# Editing a minibinder against the molybdopterin synthase catalytic subunit

The surface that this binder covered, on the molybdopterin synthase catalytic subunit from Alphaproteobacteria, was a patchwork of loops, helices and strands, with aromatic and aliphatic side chains lying among charged ones. The binder was a 73-residue protein built from strands and helices.

Target sequence: MSQNFFVNISEDFLSVQKAIDFVDAKENGAADIFVGKVRNHNLGKEVTAVTYDAFTPLACNVMKKLCEEVIEKFGSQLRCYIEHYKGRLEIGGISVIIAVGSPHRDVSFKACRYLIEELKVRVPVWKQEHYVDGDANWLNGQALVEEK

Starting binder sequence: QDDVRRFTRTINGYEIEVYIARIDGRWRAAAYINGRLIAADLDGALDLIADALTEIDPDAAEFVRAIARERLQ

The two are predicted to dock like this:
């Protein structure tokens, strides 16, 4: 039986169209897509690139559990997609895509928001930011934390 | 296929979880308190987690250090 979700840590550039195609179904009237991108600044400094790393087997297991939680919470008709990039990204590169397809828009908004919020505090992915002055040290293995 | 090993301990009402695996010749680790990720590895994260726990719960710190020692063998 095909699963209602797809999760992956990818060393290839991410595709928004792949996410849209996955969550599409003839029963679904709505889809929500979150696209996370590399910004050109952090902590007041100019960022030139970001390198992402992950504890891949654990990250995939956690992302799978998040999708299962959302499907249990919001309904078995949901289709969910989570893919996070691993490697170096330049400014504007896509670091993460989260998509939810559902029959109705209210459910897709709620489920997509749940996935975004839980991913930030549960999935073992970390980043190294590269600044204009060339200081490119790995920060201690820290979870991604939601900014206020 | 990489095997992720899970170690758990409940101490003073806190659920501590540590996950480790050897991936591509490197140790990877992640630690959680009450289901929230508190650290995830680059090399050495188990030592950082243990150091952070030492002031809070020395038994939990030693539990994590024991896991780290097994990794180095």
């Amino acid at each position: 039986m095909s699963q209602n979700f797809f999760v992956n840590i990818s060393e290839d550039f991410l595709s928004v169209q792949k996410a849209i195609d996955f969550v599409d179904a003839k029963e679904n009237g709505a889809a929500d897509i979150f696209v996370g991108k590399v910004r050109n600044h952090n902590l007041g400094k100019e960022v030139t690139a970001v390198t992402y790393d992950a504890f891949t087997p654990l990250a995939c297991n956690v992302m799978k559990k998040l999708c299962e939680e959302v499907i249990e919470k919001f309904g078995s008709q949901l289709r969910c997609y989570i893919e996070h990039y691993k490697g170096r990204l330049e400014i504007g590169g896509i670091s993460v895509i989260i998509a939810v397809g559902s029959p109705h828009r209210d459910v897709s908004f709620k489920a997509c928001r749940y996935l975004i919020e839980e991913l930030k505090v549960r999935v073992p992915v970390w980043k190294q930011e590269h600044y204009v002055d060339g200081d490119a040290n790995w920060l201690n293995g820290q979870a991604l934390v939601e900014e206020k | 296929q990489d095997d992720v090993r899970r170690f758990t301990r409940t101490i003073n009402g806190y659920e501590i979880e540590v996950y480790i695996a050897r991936i591509d010749g490197r140790w990877r680790a992640a630690a959680y308190i009450n289901g929230r990720l508190i650290a995830a590895d680059l090399d050495g994260a188990l030592d950082l987690i243990a150091d952070a726990l030492t002031e809070i719960d020395p038994d939990a710190a030693e539990f994590v250090r024991a896991i780290a020692r097994e990794r180095l063998q």

All structures and outcomes here were computed by comparing predicted complexes, and none was measured.

At the start, binder residues Val4, Tyr19, Ala21, Ile23 and Ala30 covered the target's Phe55, Pro57 and Leu58, while binder Arg28 formed a salt bridge with target Asp53. The binder's Tyr32, Arg36 and Leu37 met the target stretch from Glu118 to Pro124, and binder Ala40 and Leu42 rested against target Trp126. Each mutant was made from the running best and compared with it.

## V4W

With V4W, computed binding went down. Valine at this binder loop position had rested on the target's Phe55 and Pro57, but the tryptophan mutant could not be placed with confidence. Its double ring may have been too bulky for the site. The starting design remained the running best.

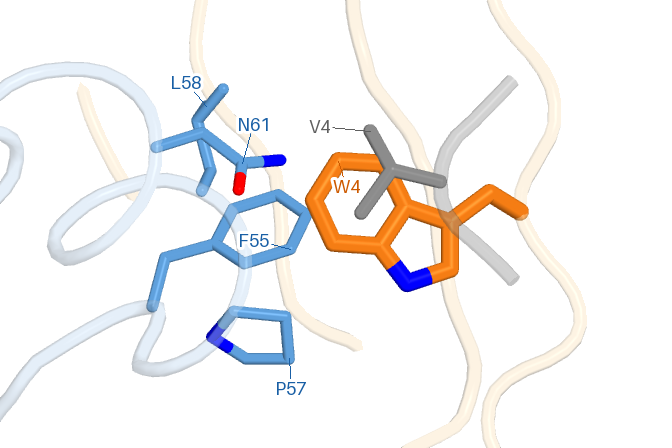
V4W, with the old side chain in gray, the new one in orange, and target Phe55, Pro57, Leu58 and Asn61 in blue. Each close-up shows one of several predicted models, with close polar atoms joined by dashes; a bond that most other predictions lack is treated as absent in the text.

## A21M

The A21M mutant ranked lower and was dropped. Ala21, on the binder's second strand, had lain against target Phe55, and methionine left no reliable model of the complex. A contacting alanine often marks a close approach between surfaces, so there may have been little room for a longer side chain.

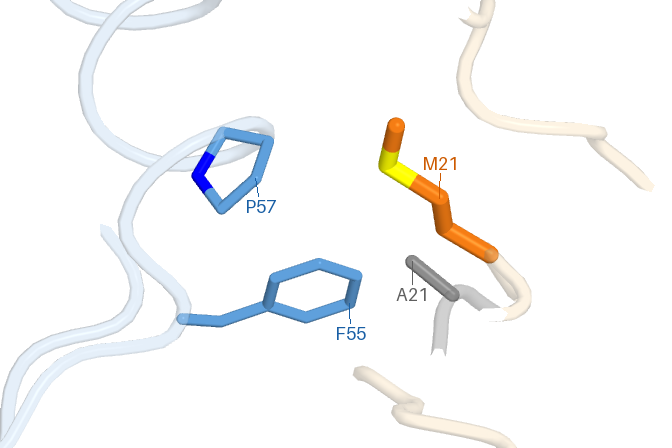
A21M beside target Phe55 and Pro57.

## R28Y

R28Y raised computed binding and was carried forward. On the binder's third strand, arginine had paired with target Asp53 and touched Phe55, but it also lay near the target's positively charged Lys86. Tyrosine hydrogen-bonded to Asp53 and packed against it and target Ala54, Phe55 and Trp126. Binder Arg26 took over the salt bridge to Asp53. Broader packing and relief of charge repulsion plausibly both contributed.

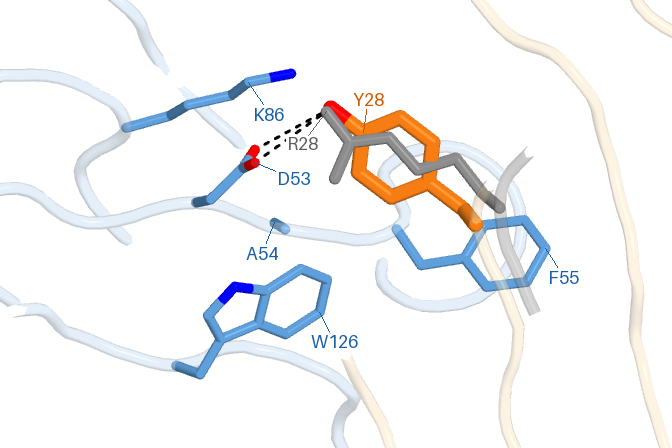
R28Y among target Asp53, Ala54, Phe55, Lys86 and Trp126.

## I20V and L42R

Together, I20V and L42R ranked higher, and both were kept. Binder position 20, on the second strand, only grazed target Phe55 with either side chain. At loop position 42, leucine's contact with target Trp126 gave way to an arginine salt bridge with target Asp53, while binder Arg26 lost its own. The new pairing seemed the likelier cause, although the edits were not separated.

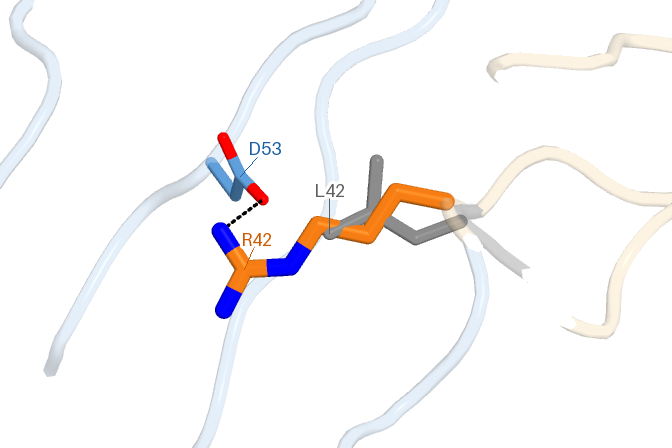
L42R and target Asp53, with the old binder laid onto the new pose.

## D2E and D24K

Computed binding fell with D2E and D24K, so the running best stood. Both positions lay in binder loops, and neither touched the target consistently before or after. The contacts did not explain the decline.

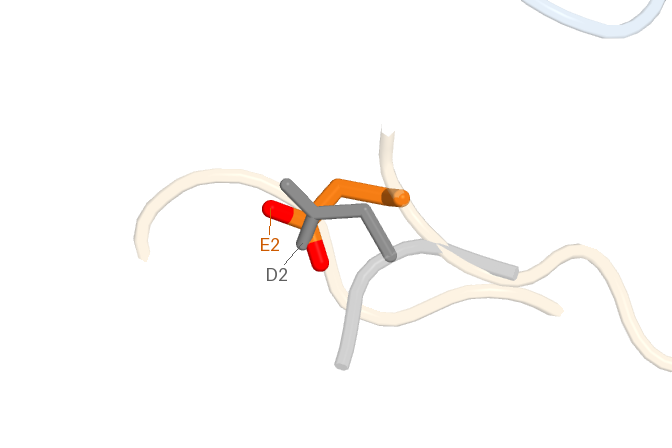
D2E, with no target residue near enough to draw.

## V4L, D24K, A52R and T54A

The mutant combining V4L, D24K, A52R and T54A ranked higher and became the running best. Binder Leu4 covered target Phe55 and Pro57 as valine had, and binder Lys24 brushed target Glu11. Positions 52 and 54, in the binder's first helix, made no lasting contact.

Elsewhere, binder Tyr32 gained packing against target Leu58, and binder Arg42 against target Trp126, while binder Ala40 lost contact with target Pro124. No single edit could be credited, and D24K had now appeared in both a lower-ranked and a higher-ranked mutant.

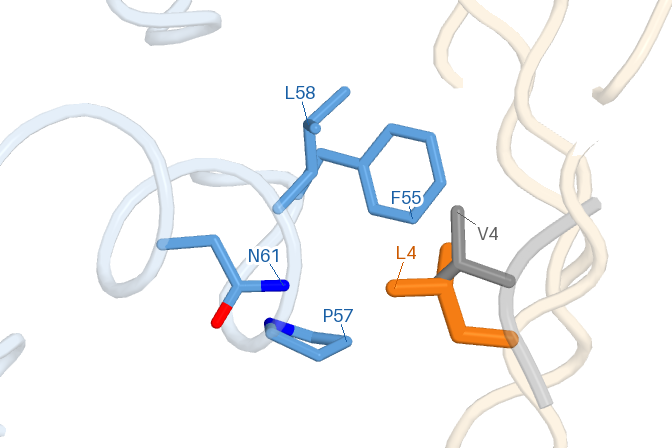
V4L beside target Phe55, Pro57, Leu58 and Asn61.

## A21W, I23F, R36V and L37I

A21W, I23F, R36V and L37I sent computed binding sharply down and were discarded. No dependable pose emerged. The first two edits enlarged binder side chains facing the target's Phe55 and Pro57 patch. On the fourth strand, R36V removed the salt-bridge partner of target Glu118, and L37I reshaped a side chain that had touched target Arg122 and Pro124. Crowding at position 21 would agree with A21M, but any of the four could have contributed.

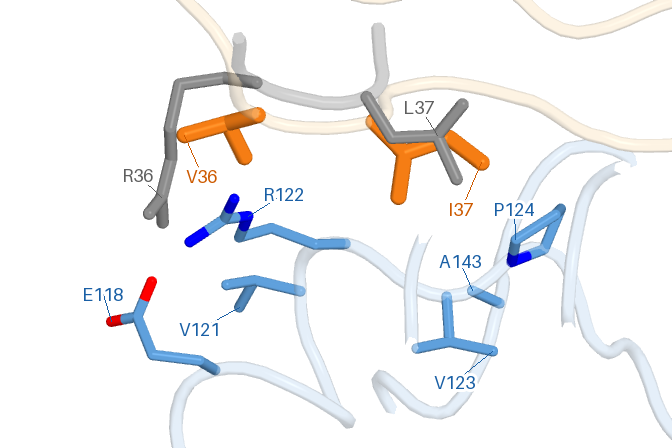
L37I and R36V near target Glu118, Val121, Arg122 and Pro124.

## V20I, Y28R, R42L and I67V

With V20I, Y28R, R42L and I67V, the design ranked far lower and was set aside. The first three restored starting residues. Binder Arg28 again paired with target Asp53 close to the like charge of Lys86, while binder Leu42 kept none of arginine's contacts with target Asp53, Trp126 and Trp138. Packing around target Phe55 and Leu58 was also rearranged. Because binder positions 20 and 67 had little or no target contact, the reversals at 28 and 42 were the likelier causes.

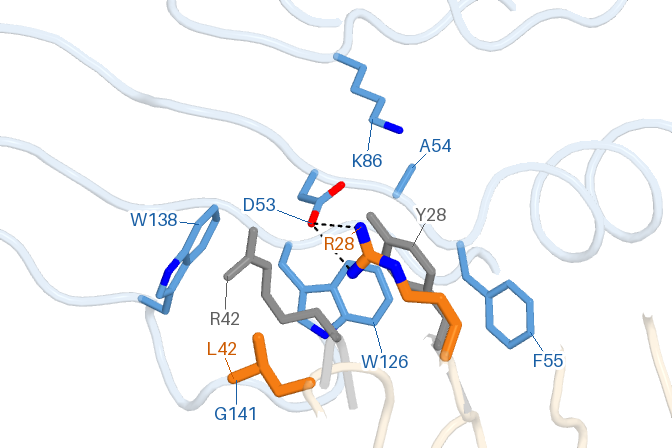
Y28R and R42L with target Asp53, Phe55, Lys86, Trp126 and Trp138.

## Y14R, I23V, A66E and I67V

Computed binding went up with Y14R, I23V, A66E and I67V, and all four joined the running best. Only binder position 23 contacted the target, where the smaller valine kept Pro57 and let go of Phe55. Position 14, on the binder's second strand, and positions 66 and 67, in its second helix, had no stable contacts. Nothing at the interface clearly accounted for the gain.

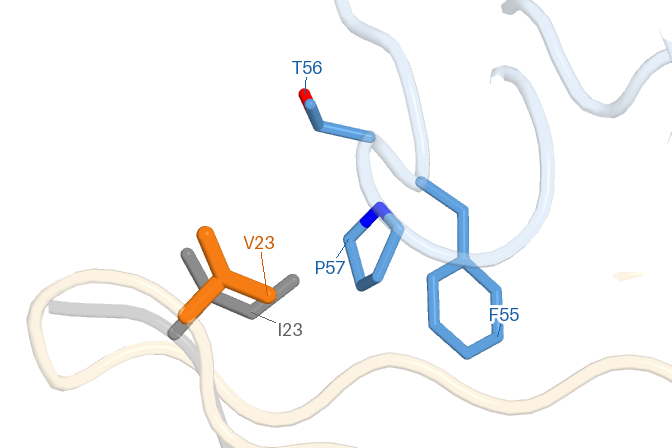
I23V next to target Phe55, Thr56 and Pro57.

## R9K

R9K left computed binding about where it was and was not adopted. The edit conserved a positive charge on the binder's first strand, where neither side chain engaged the target steadily.

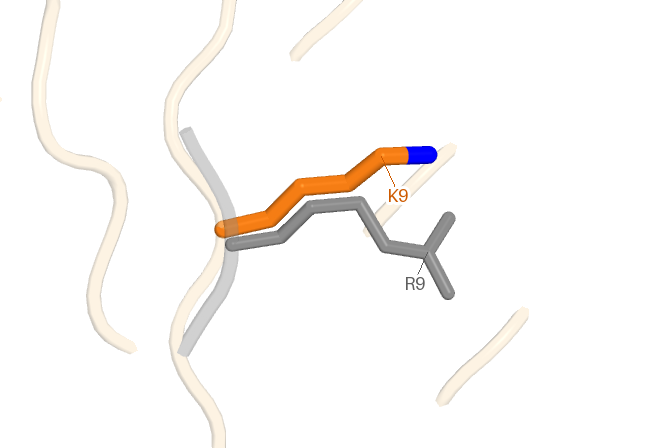
R9K, with no target residue within drawing range.

## L4F, Y19F, A29L and A40I

The L4F, Y19F, A29L and A40I mutant ranked lower, leaving the running best in place. Binder Phe4 reached target Asn61 in addition to leucine's partners, and binder Phe19 still covered target Phe55 and Leu58. Third-strand position 29 continued to skim Phe55. Binder Ile40 kept target Trp126 but exchanged Gly141 for Pro124.

The binder also shifted, and its Asp3 met target Pro57. The larger side chains may have nudged it from a better fit, and the new contacts did not translate into a higher rank.

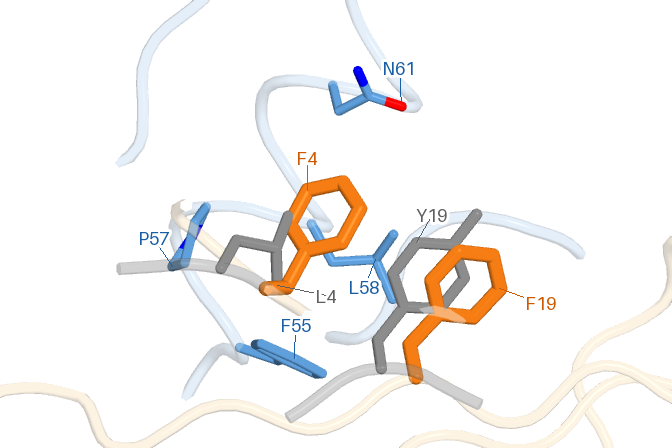
L4F and Y19F beside target Phe55, Pro57, Leu58 and Asn61.

## A40N and R42V

Pairing A40N with R42V lowered computed binding, and neither was kept. On the binder's fourth strand, Asn40 retained target Trp126 but lost Gly141. Binder Val42 also touched Trp126, but gave up target Trp138 and the salt bridge to Asp53. Short, uncharged valine probably could not do arginine's job, though asparagine may have shared the blame.

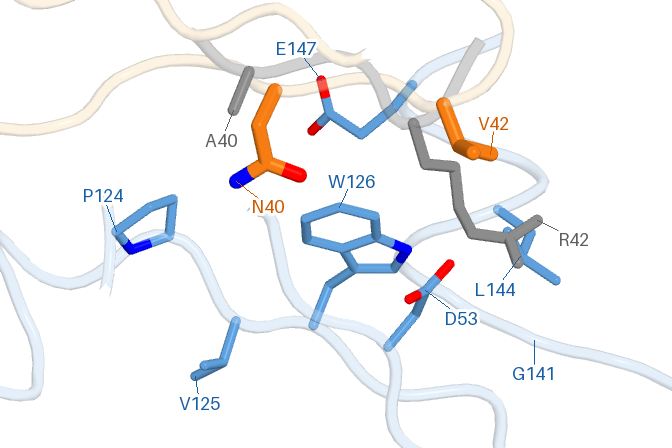
A40N and R42V near target Asp53, Pro124, Trp126 and Gly141.

## R71V

The ranking was essentially unchanged by R71V, so arginine stayed. This position in the binder's second helix had no persistent target contact with either residue, consistent with its tolerating a loss of charge.

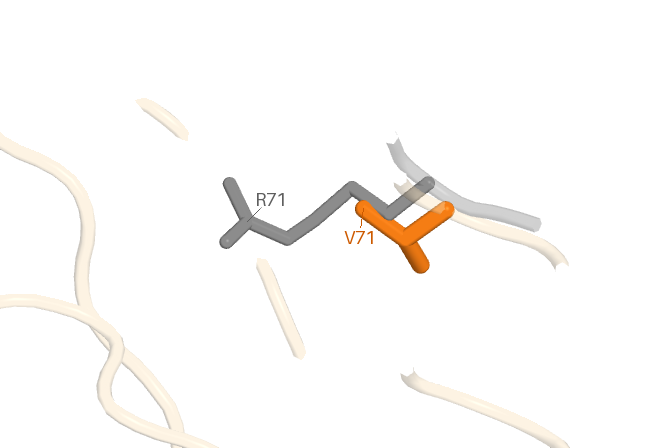
R71V, with no target residue close enough to show.

## A30F, Y32D, R42V and R52N

Computed binding dropped steeply with A30F, Y32D, R42V and R52N, and the mutant was discarded. Its placement was too uncertain to read new contacts from. On the binder's third strand, Ala30 had sat against target Phe55, while Tyr32 had packed against target Leu58 and Arg122 and hydrogen-bonded to the latter's backbone.

Phenylalanine may have crowded the first site, and aspartate lacked the ring and reach used at the second. R42V again removed a partner for target Asp53, whereas binder Arg52 had only brushed target Asn140 and Gln142. The individual costs could not be separated.

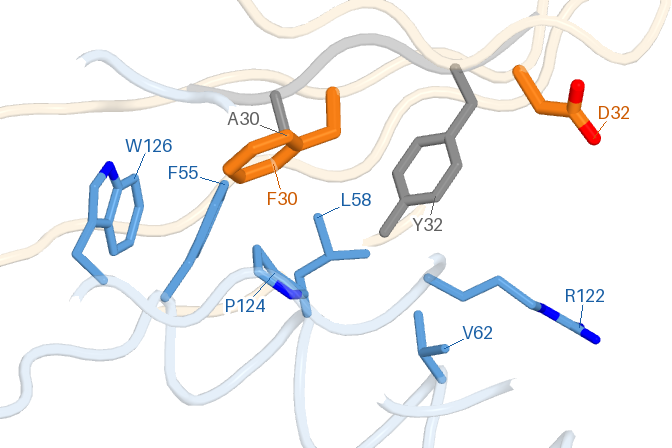
A30F and Y32D laid onto the earlier design's pose, near target Phe55, Leu58 and Arg122.

## A40K and R42F

A40K with R42F ranked far lower and went no further. Binder Lys40 lay against target Pro124 and Trp126. Binder Phe42 preserved packing with target Trp126 and Trp138 but lost Asp53, which paired with binder Arg26 instead. The backbone hydrogen bond between binder Leu37 and target Val121 also disappeared. Aromatic packing apparently did not offset these losses, and the long lysine may have disturbed the fourth strand.

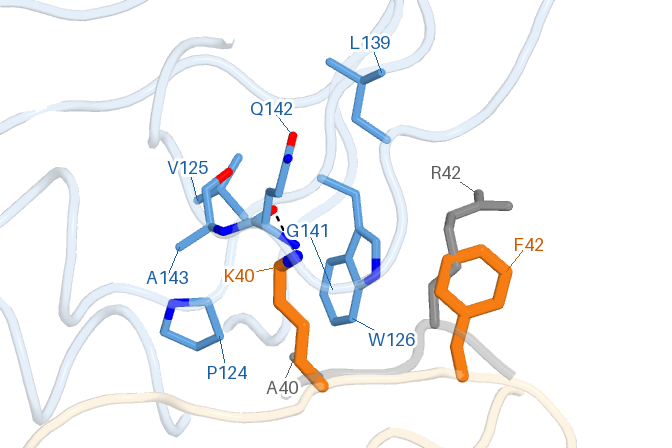
A40K and R42F near target Pro124, Trp126 and Gly141.

## Q1D, D41S, D51E and R52E

Computed binding held roughly level with Q1D, D41S, D51E and R52E, and none was carried forward. Binder positions 1 and 51 had no regular target contact, and position 41 only grazed target Trp126. Binder position 52 remained at the fringe near target Asn140, which may explain why the mutant tolerated even a charge reversal.

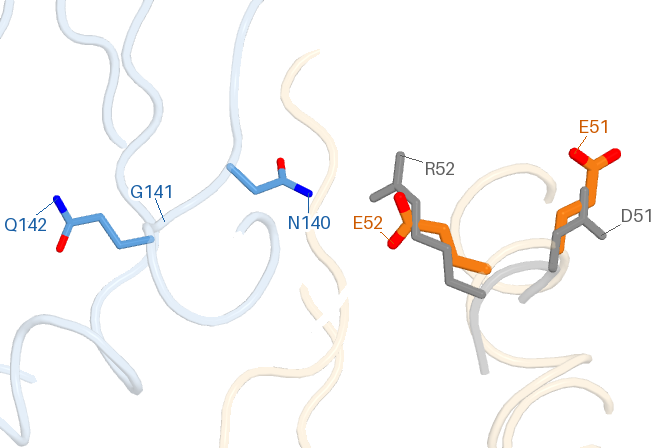
R52E and D51E near target Asn140, Gly141 and Gln142.

## I49V

I49V ranked lower, and isoleucine was retained. Neither residue at this position in the binder's first helix made sustained contact with the target. An effect on the binder's own packing was possible, but the interface offered no explanation.

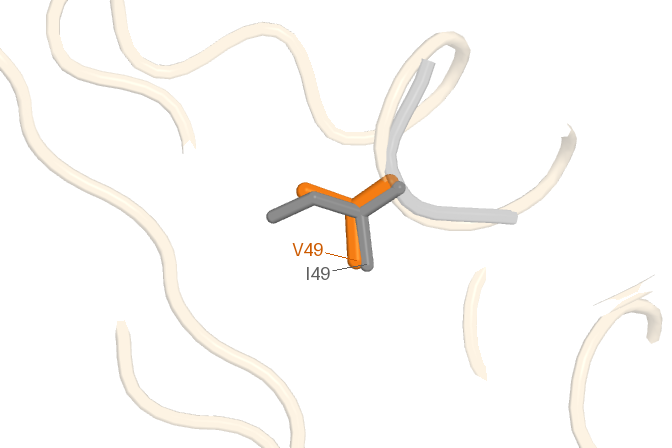
I49V, with no target residue near enough to appear.

## The final design and what the target favored

The overall best was the mutant that added Y14R, I23V, A66E and I67V to the earlier R28Y, I20V, L42R, V4L, D24K, A52R and T54A. It ranked far higher than the start, and its interface was predicted with confidence.

Final binder sequence: QDDLRRFTRTINGREIEVYVARVKGRWYAAAYINGRLIAADRDGALDLIADRLAEIDPDAAEFVREVARERLQ

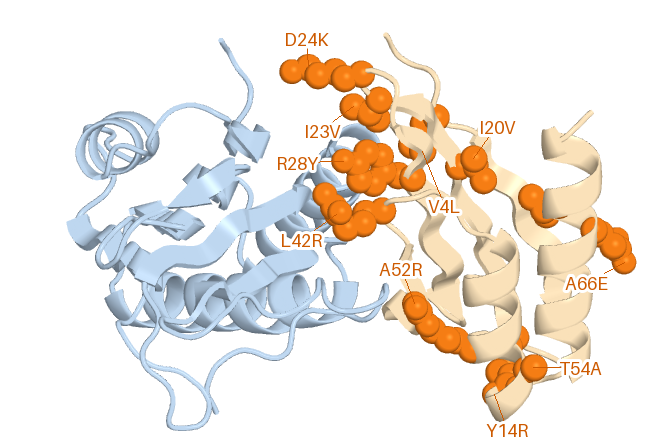
The final complex, with the target in pale blue, the binder in pale orange, and side chains that differ from the start as orange spheres.

Over the target's Phe55, Pro57 and Leu58, the predictions favored a close hydrophobic fit: binder Leu4, Tyr19 and Val23, with small alanines at 21 and 30. Around target Asp53 and Trp126, they favored side chains combining polar bonding with packing, namely a tyrosine at binder position 28 and a long, positive arginine at 42. Only the tyrosine's benefit was isolated by a single edit.

The favored design also kept binder Tyr32 and Leu37 hydrogen-bonded to the target backbone at Arg122 and Val121, respectively, and compact binder Ala40 against target Trp126 and Gly141. Salt bridges joined binder Arg36 to target Glu118 and binder Lys24 to target Glu11, though their separate value was untested.

The predictions argued against tryptophan at binder position 4 and extra bulk at 21. On the weaker evidence of combined edits, they also disfavored enlarging binder Ala30 or Ala40 and giving up Tyr32 or Arg42.